Side-chain replacements in a minibinder against glycolipid transfer protein

The target is glycolipid transfer protein from Aureobasidium melanogenum.

Target sequence: MAAFPPGGTFFDTLKRSFTDVPVESGKIATTQFLEACESLTTLFDVLGSTAFKPVKSDMTGNIKKIRDRQLAAPVDSETLQDLVRNELATKKHTATEGLVWLNRALDFTAQALRQNLTNSGEEVSVSFRSAYGNTLSKHHSFMIKPIFSAAMSATPYRKDFYAKLGDDQARVEKELGVWLSSLENIVKILNDFLASKEAKW

Starting binder sequence: QEPPRLTEAELRALIAAARKVAARRKRMRANGDGDPKLVERELRLVLIFLSAFQEDLAIVLEIKRRQ

Structure prediction before any mutation:
């Protein structure tokens, strides 16, 4: 039943960690960012996929939109910021809109995991509901909010959540914290950029 | 260990919300009401939720049918 090397964690299985996404002068490398996002989606499989199937499906679709743009215009897409600027210059916004929704899902995930990591008495469902309220709920209709909130009841108990990520909980928590710091930095950069005039359509 | 399951009340709330999303889509198709992108995006999301909890929903619907 172990999905990881002996003594290892989920973070050892990632094709690309957010810690390895180049950020040069505030610009985020497109290829490595997309690989890190794909690696993150496997976390939802580990967490018990029913609650997170919609988030995983949405992220996967948005990753594809961005990748399709990158493949169509590779020189103009080396960083996410270049990809956005150059796409909008063509009067198209498919990949830019995909990045907006992808970043919202990343923010949701980052806030939920950071909150749970720092509040050891809190169940994962409470952390994800709080993160939903801070992030995704602002962009959903009143009809979706109850569905999403109810689905969070199906998240693992905290003890089982950390056990699913590795046998050594102290190592899991340390590696989660490091990975989150990188993810949080990228989300902050994208929040600022996507709110700017350059990213409006 | 298995994650907690949704309660009957939560599953019934999921069904009720799904019906509202479907009614909104029906109104959009009949009258042009609403933003088509939002309507279709949220319908897709609802369908994934229903699929994700289909076994739990089947249990709740079976109990209702017996009542």
């Amino acid at each position: 039943m172990a999905a990881f090397p002996p003594g290892g964690t989920f973070f050892d299985t990632l094709k690309r960690s957010f810690t390895d996404v180049p950020v040069e002068s505030g610009k985020i490398a497109t290829t490595q960012f997309l690989e890190a996002c794909e690696s993150l989606t496997t976390l939802f499989d580990v967490l018990g996929s029913t609650a997170f199937k919609p988030v995983k499906s949405d992220m996967t679709g948005n990753i594809k939109k961005i990748r399709d743009r990158q493949l169509a215009a590779p020189v103009d897409s080396e960083t996410l910021q270049d990809l956005v600027r150059n796409e909008l210059a063509t009067k198209k916004h498919t990949a830019t809109e995909g990045l907006v929704w992808l970043n919202r899902a990343l923010d949701f995930t980052a806030q939920a995991l950071r909150q749970n990591l720092t509040n050891s008495g809190e169940e994962v469902s409470v952390s994800f509901r709080s993160a939903y309220g801070n992030t995704l709920s602002k962009h959903h209709s009143f009809m979706i909010k109850p569905i999403f909130s109810a689905a969070m009841s199906a998240t693992p108990y905290r003890k089982d959540f950390y056990a699913k990520l590795g046998d050594d909980q102290a190592r899991v928590e340390k590696e989660l914290g490091v990975w989150l710091s990188s993810l949080e930095n990228i989300v902050k950069i994208l929040n600022d950029f996507l709110a700017s005039k350059e990213a409006k359509w | 260990q298995e994650p907690p399951r949704l309660t009957e009340a939560e599953l019934r709330a999921l069904i009720a919300a799904a019906r509202k999303v479907a009614a909104r889509r029906k109104r959009m198709r009949a009258n042009g009401d609403g933003d088509p992108k939002l309507v279709e995006r949220e319908l897709r999301l609802v369908l994934i939720f229903l699929s994700a909890f289909q076994e739990d929903l089947a249990i709740v619907l079976e109990i209702k049918r017996r009542q």

All structures and effects on binding here are computed predictions, presumably reasonable but never measured.

The first candidate changes binder aspartate 33 to glutamate, leucine 45 to histidine and alanine 52 to glutamate. Loop residue Asp33 has no lasting contact, while on helix 2, Leu45 meets target Ile144 and Ala52 meets target Lys53. Is a colleague right to expect poorer binding than the starting design, the initial reference? No, predicted binding is comparable, and the reference stays. His45 hydrogen-bonds to target Asp58, but binder Arg41 gives up its salt bridge there to Arg44, so gains and losses may cancel.

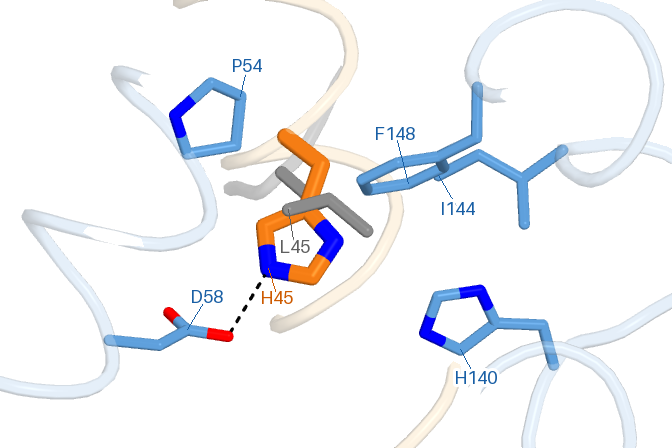
Leucine 45 (gray) to histidine (orange), with target Pro54, Asp58, His140, Ile144 and Phe148 in blue. Here and below, any dashes link polar atoms that lie close in one sampled model; the description keeps to bonds found in a majority of the models.

Binder Ala17, on helix 1, rests against target Ile147. If we change alanine 17 to arginine, leucine 45 to alanine and alanine 52 to glutamate, do we lose affinity? No, predicted affinity is kept, as is the reference. The binder shifts, Arg17 reaches target Pro146, and Glu52 forms a salt bridge with target Lys53, perhaps offsetting the scant contact made by Ala45.

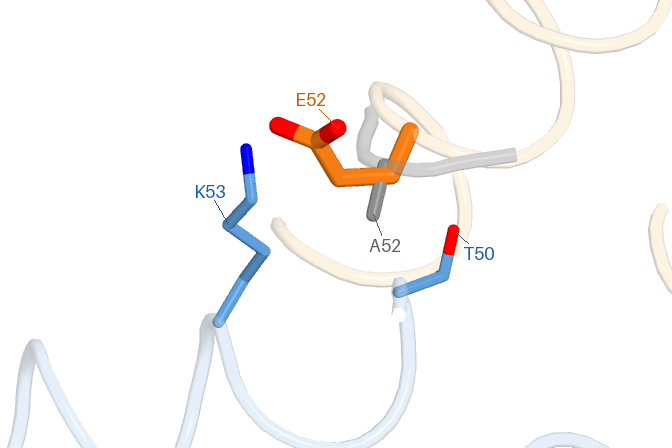
Alanine 52 to glutamate, beside target Thr50 and Lys53.

True or false: changing only alanine 52 to glutamate, next to target Lys53, weakens the binder. True, predicted binding is far weaker, and the replacement is dropped. Glu52 touches target Thr50 and Lys53 without a salt bridge, and binder Leu45 loses target Ile144. The effect of this glutamate apparently depends on its companions, possibly position 45.

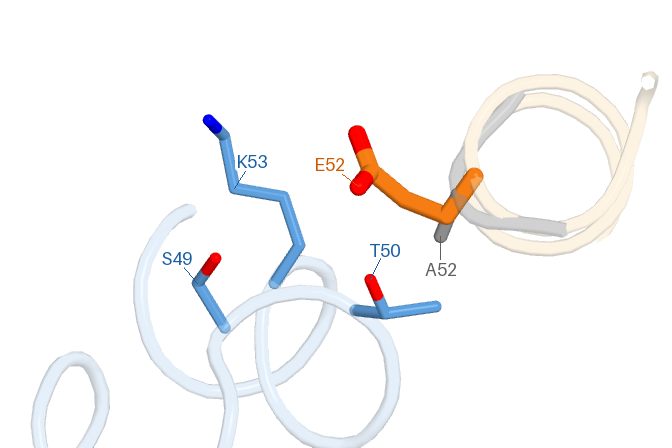
Alanine 52 to glutamate, with target Ser49, Thr50 and Lys53.

Binder Ala18, on helix 1, only grazes target Ile147. Does alanine 18 to serine impair binding, as a colleague suspects? No, modelled binding is similar, and the reference stands. Serine makes equally little contact, which suggests a peripheral position.

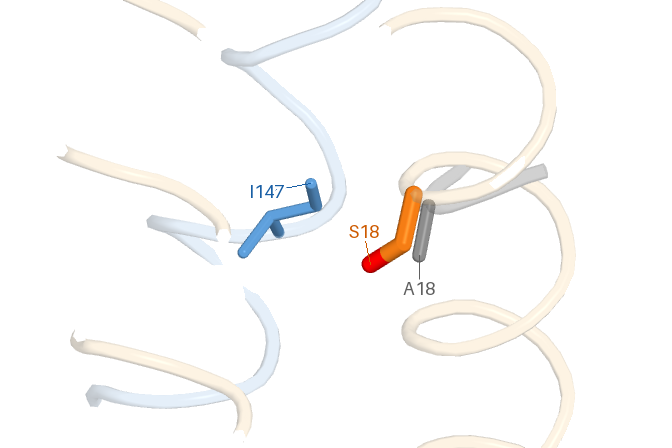
Alanine 18 to serine, near target Ile147.

If we change leucine 45 to valine, where the binder leans on target Ile144, do we lose affinity? Yes, predicted affinity falls sharply, so leucine stays. Val45 loses Ile144 and merely brushes target Pro54 and Phe148. Its shorter, branched side chain may fill the site poorly, though size cannot be everything, since alanine is tolerated alongside other replacements.

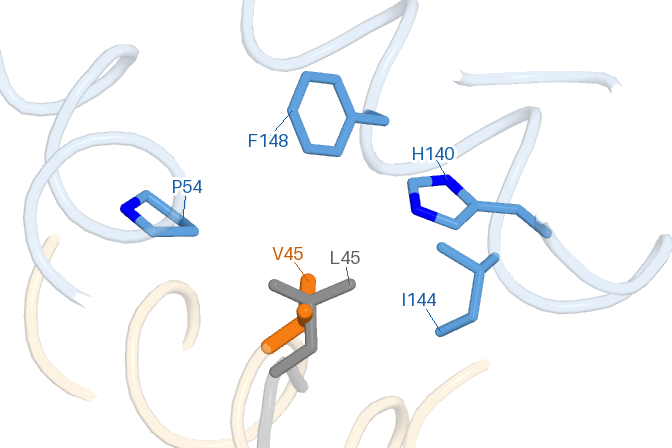
Leucine 45 to valine, among target Pro54, His140, Ile144 and Phe148.

Binder Arg24, on helix 1, lies against target Met143. True or false: arginine 24 to glutamate, with leucine 45 to histidine and alanine 52 to glutamate, weakens binding. False, predicted binding is slightly stronger, and this candidate becomes the reference. Glu24 keeps the Met143 contact, and Glu52 adds target Thr50. His45 sits among target Pro54, Ile144 and Phe148 and hydrogen-bonds to Asp58, so a polar ring plausibly suits this greasy patch with an acidic edge. No single replacement can take the credit.

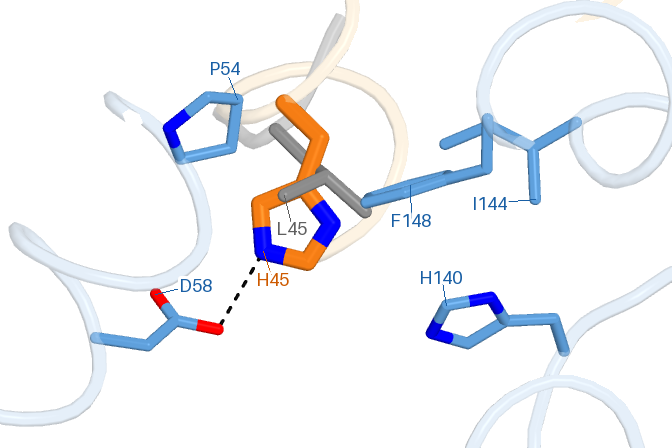
Leucine 45 to histidine, among target Pro54, Asp58, His140, Ile144 and Phe148.

On helix 1, Ala18 now has no stable contact, and Lys20 touches target Met143. Is a colleague right that alanine 18 to serine plus lysine 20 to arginine binds more poorly? Yes, predicted binding is weaker, and neither is kept. Arg20 hydrogen-bonds to the Met143 backbone, but binder Val21 loses its contact with that methionine, which may matter more.

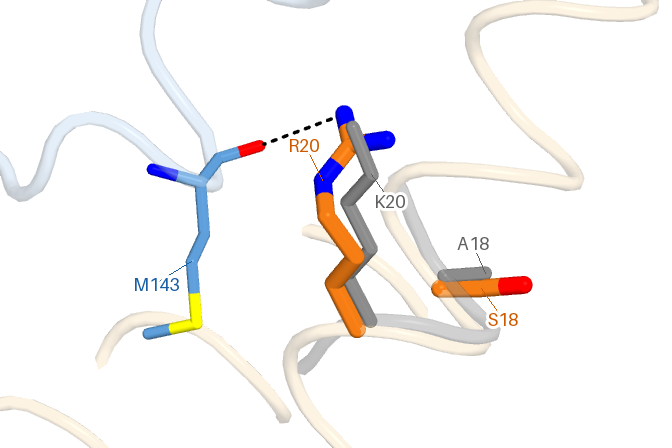
Lysine 20 to arginine and alanine 18 to serine, with target Met143.

Binder loop residue Pro3 touches target Thr155 and Pro156, while Arg66 on helix 2 has no regular partner. If we change proline 3 to isoleucine and arginine 66 to glutamine, do we lose affinity? No, computed affinity holds, and the reference is unchanged. Ile3 picks up target Ala154 as binder Leu6 lets it go, probably an even trade.

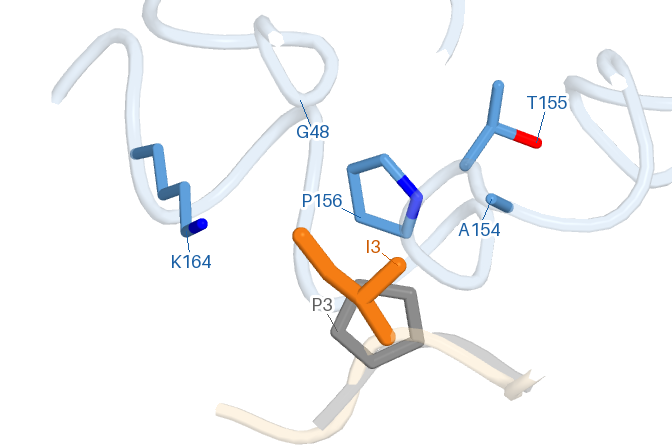
Proline 3 to isoleucine, with target Gly48, Ala154, Thr155, Pro156 and Lys164.

True or false: alanine 17 to arginine alone, where the binder touches target Ile147, weakens binding. False, predicted binding is stronger, and Arg17 joins the reference. It spans target Pro146 and Ile147, its long aliphatic stem presumably covering more nonpolar surface than alanine can. The binder also shifts, letting its Arg5 hydrogen-bond to the backbone of target Thr155, so some benefit may be indirect.

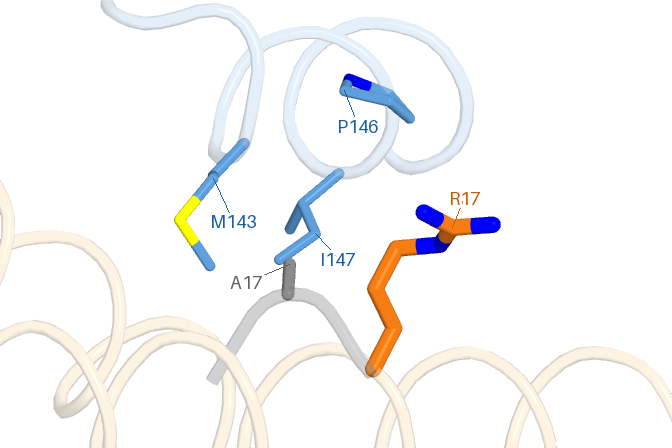
Alanine 17 to arginine, with target Met143, Pro146 and Ile147.

On helix 2, Arg41 pairs with target Asp58 and touches Trp101, Glu42 hydrogen-bonds to target Ser141, and Asp56 to target Thr50. A colleague expects poorer binding from arginine 41 to asparagine, glutamate 42 to tyrosine and aspartate 56 to histidine. Do you agree? The prediction does, by a wide margin, and the reference stays. No reliable bound arrangement emerges. Losing several polar anchors is a likely cause, but their shares cannot be separated.

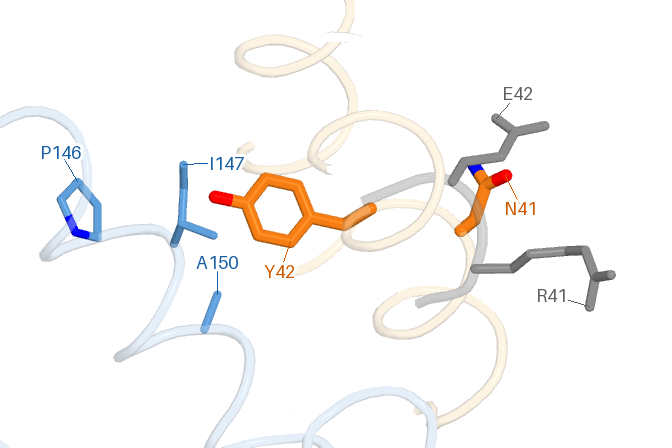
Glutamate 42 to tyrosine and arginine 41 to asparagine, with the old binder overlaid on the new pose near target Pro146, Ile147 and Ala150.

Binder Arg25, on helix 1, and Glu42 both hydrogen-bond to target Ser141, while His45 touches target Pro54 and Phe148. Do arginine 25 to glutamine, glutamate 42 to leucine and histidine 45 to phenylalanine cost affinity? Yes, predicted affinity drops steeply, and all are discarded. The binder cannot be placed with confidence. Leucine's inability to form side-chain hydrogen bonds may contribute.

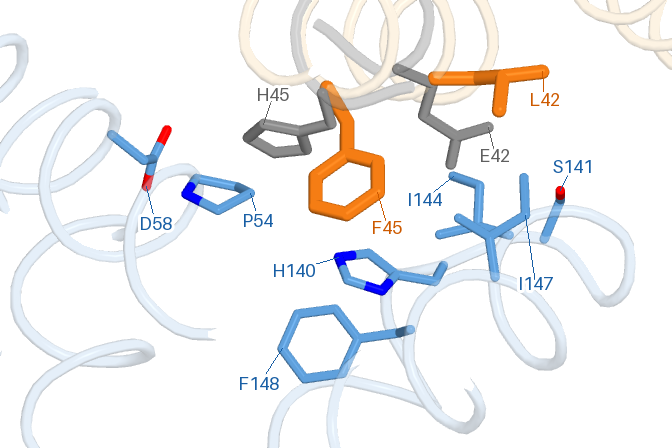
Histidine 45 to phenylalanine and glutamate 42 to leucine, with target residues including Pro54, Asp58, Ser141 and Phe148.

Binder Arg25 bonds to target Ser141, and Val46 on helix 2 skims target Ile144 and Ile147. True or false: arginine 25 to leucine with valine 46 to alanine weakens binding. False, modelled binding improves slightly, making this the new reference. Leu25 settles against target Met143, Ala46 hardly touches the target, and His45 regains target Asp58 and Ile144. Either the nonpolar leucine or the room freed by alanine could be responsible.

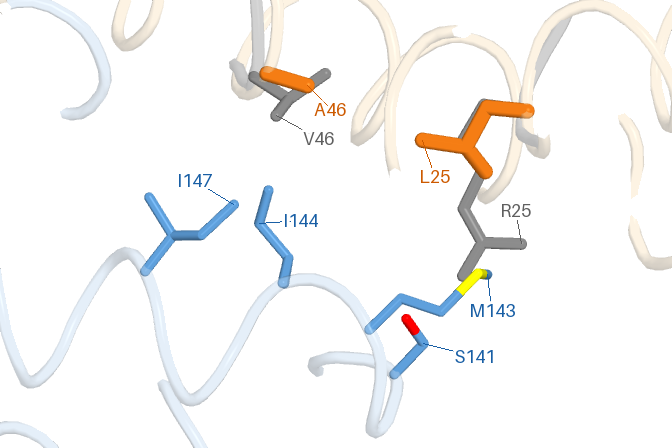
Arginine 25 to leucine and valine 46 to alanine, with target Ser141, Met143, Ile144 and Ile147.

Binder Asp33 still has no lasting target contact. Is a colleague right that aspartate 33 to glutamate alone binds more poorly? No, predicted binding is comparable, and the reference keeps aspartate. Glu33 carries the same charge and also stays clear of the target, which probably explains the result.

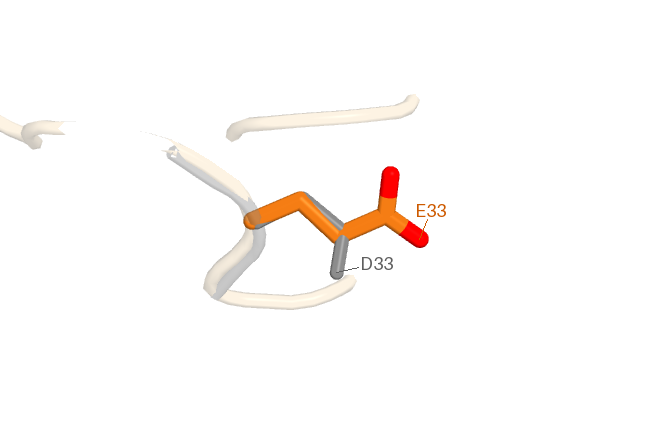
Aspartate 33 to glutamate, with no target residue near enough to draw.

Binder Glu24 touches target Met143, and His45 bonds to target Asp58 amid nonpolar neighbors. If we change glutamate 24 to arginine and histidine 45 to methionine, do we lose affinity? No, predicted affinity is kept, though neither is carried forward. Met45 lacks the hydrogen bond but lies against target His140, Ile144 and Phe148, while Arg24 adds target Phe142. New packing may make up for lost polar contacts.

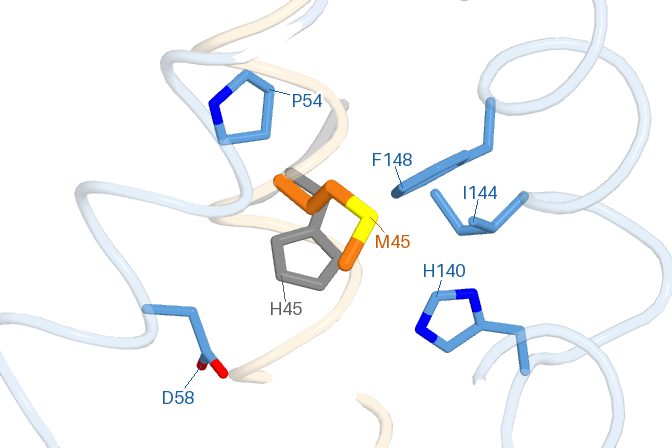
Histidine 45 to methionine, among target Pro54, Asp58, His140, Ile144 and Phe148.

Binder Glu42 hydrogen-bonds to both the side chain and backbone of target Ser141. True or false: glutamate 42 to tyrosine weakens binding. True, predicted binding is weaker, so glutamate stays. Tyr42 bonds to the backbones of target His139 and Ser141 but misses the serine hydroxyl, suggesting that a carboxylate grips this loop better.

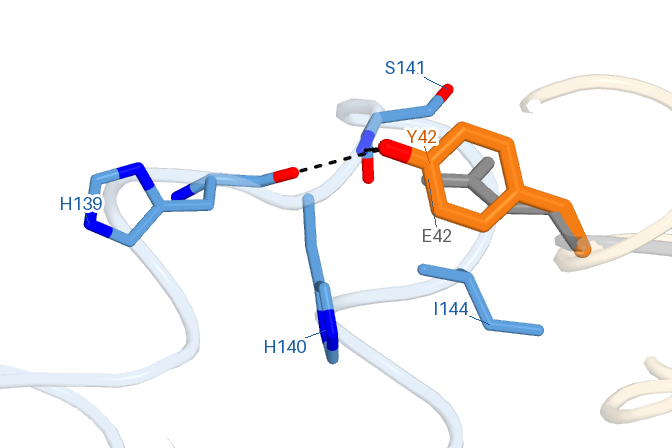
Glutamate 42 to tyrosine, with target His139, His140, Ser141 and Ile144.

The best design overall carries Arg17, Glu24, Leu25, His45, Ala46 and Glu52, and is predicted to bind far better than the start.

Final sequence: QEPPRLTEAELRALIARARKVAAELKRMRANGDGDPKLVERELRHALIFLSEFQEDLAIVLEIKRRQ

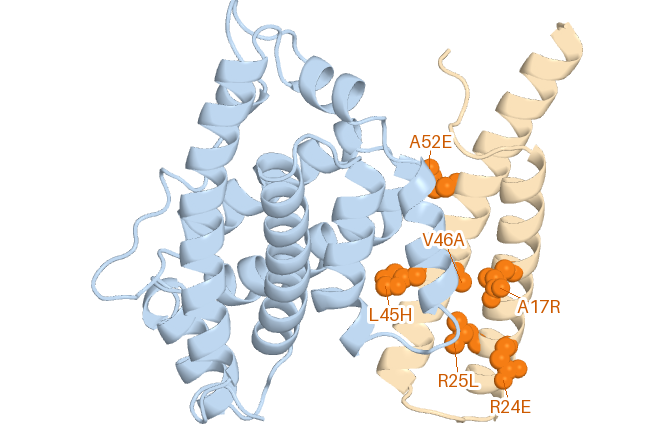
The final complex, with the target pale blue, the binder pale orange and side chains that differ from the start as orange spheres.

The predictions favor a binder that covers the target's nonpolar surface and secures its polar rim. On helix 1, that means arginine at 17 over target Pro146 and Ile147, with nonpolar Val21 and Leu25 against target Met143. On helix 2, Ile48, Phe49 and Phe53 supply hydrophobic contacts, though none is varied. Position 42 does best with glutamate facing target Ser141. Position 45 suits a side chain that reaches target Ile144 and Phe148, such as histidine, which also bonds to Asp58, or possibly methionine.

The predictions disfavor tyrosine at 42, valine at 45, glutamate at 52 on its own, and removing several polar anchors together. The replacements tried at binder positions 3, 33 and 66 make little computed difference.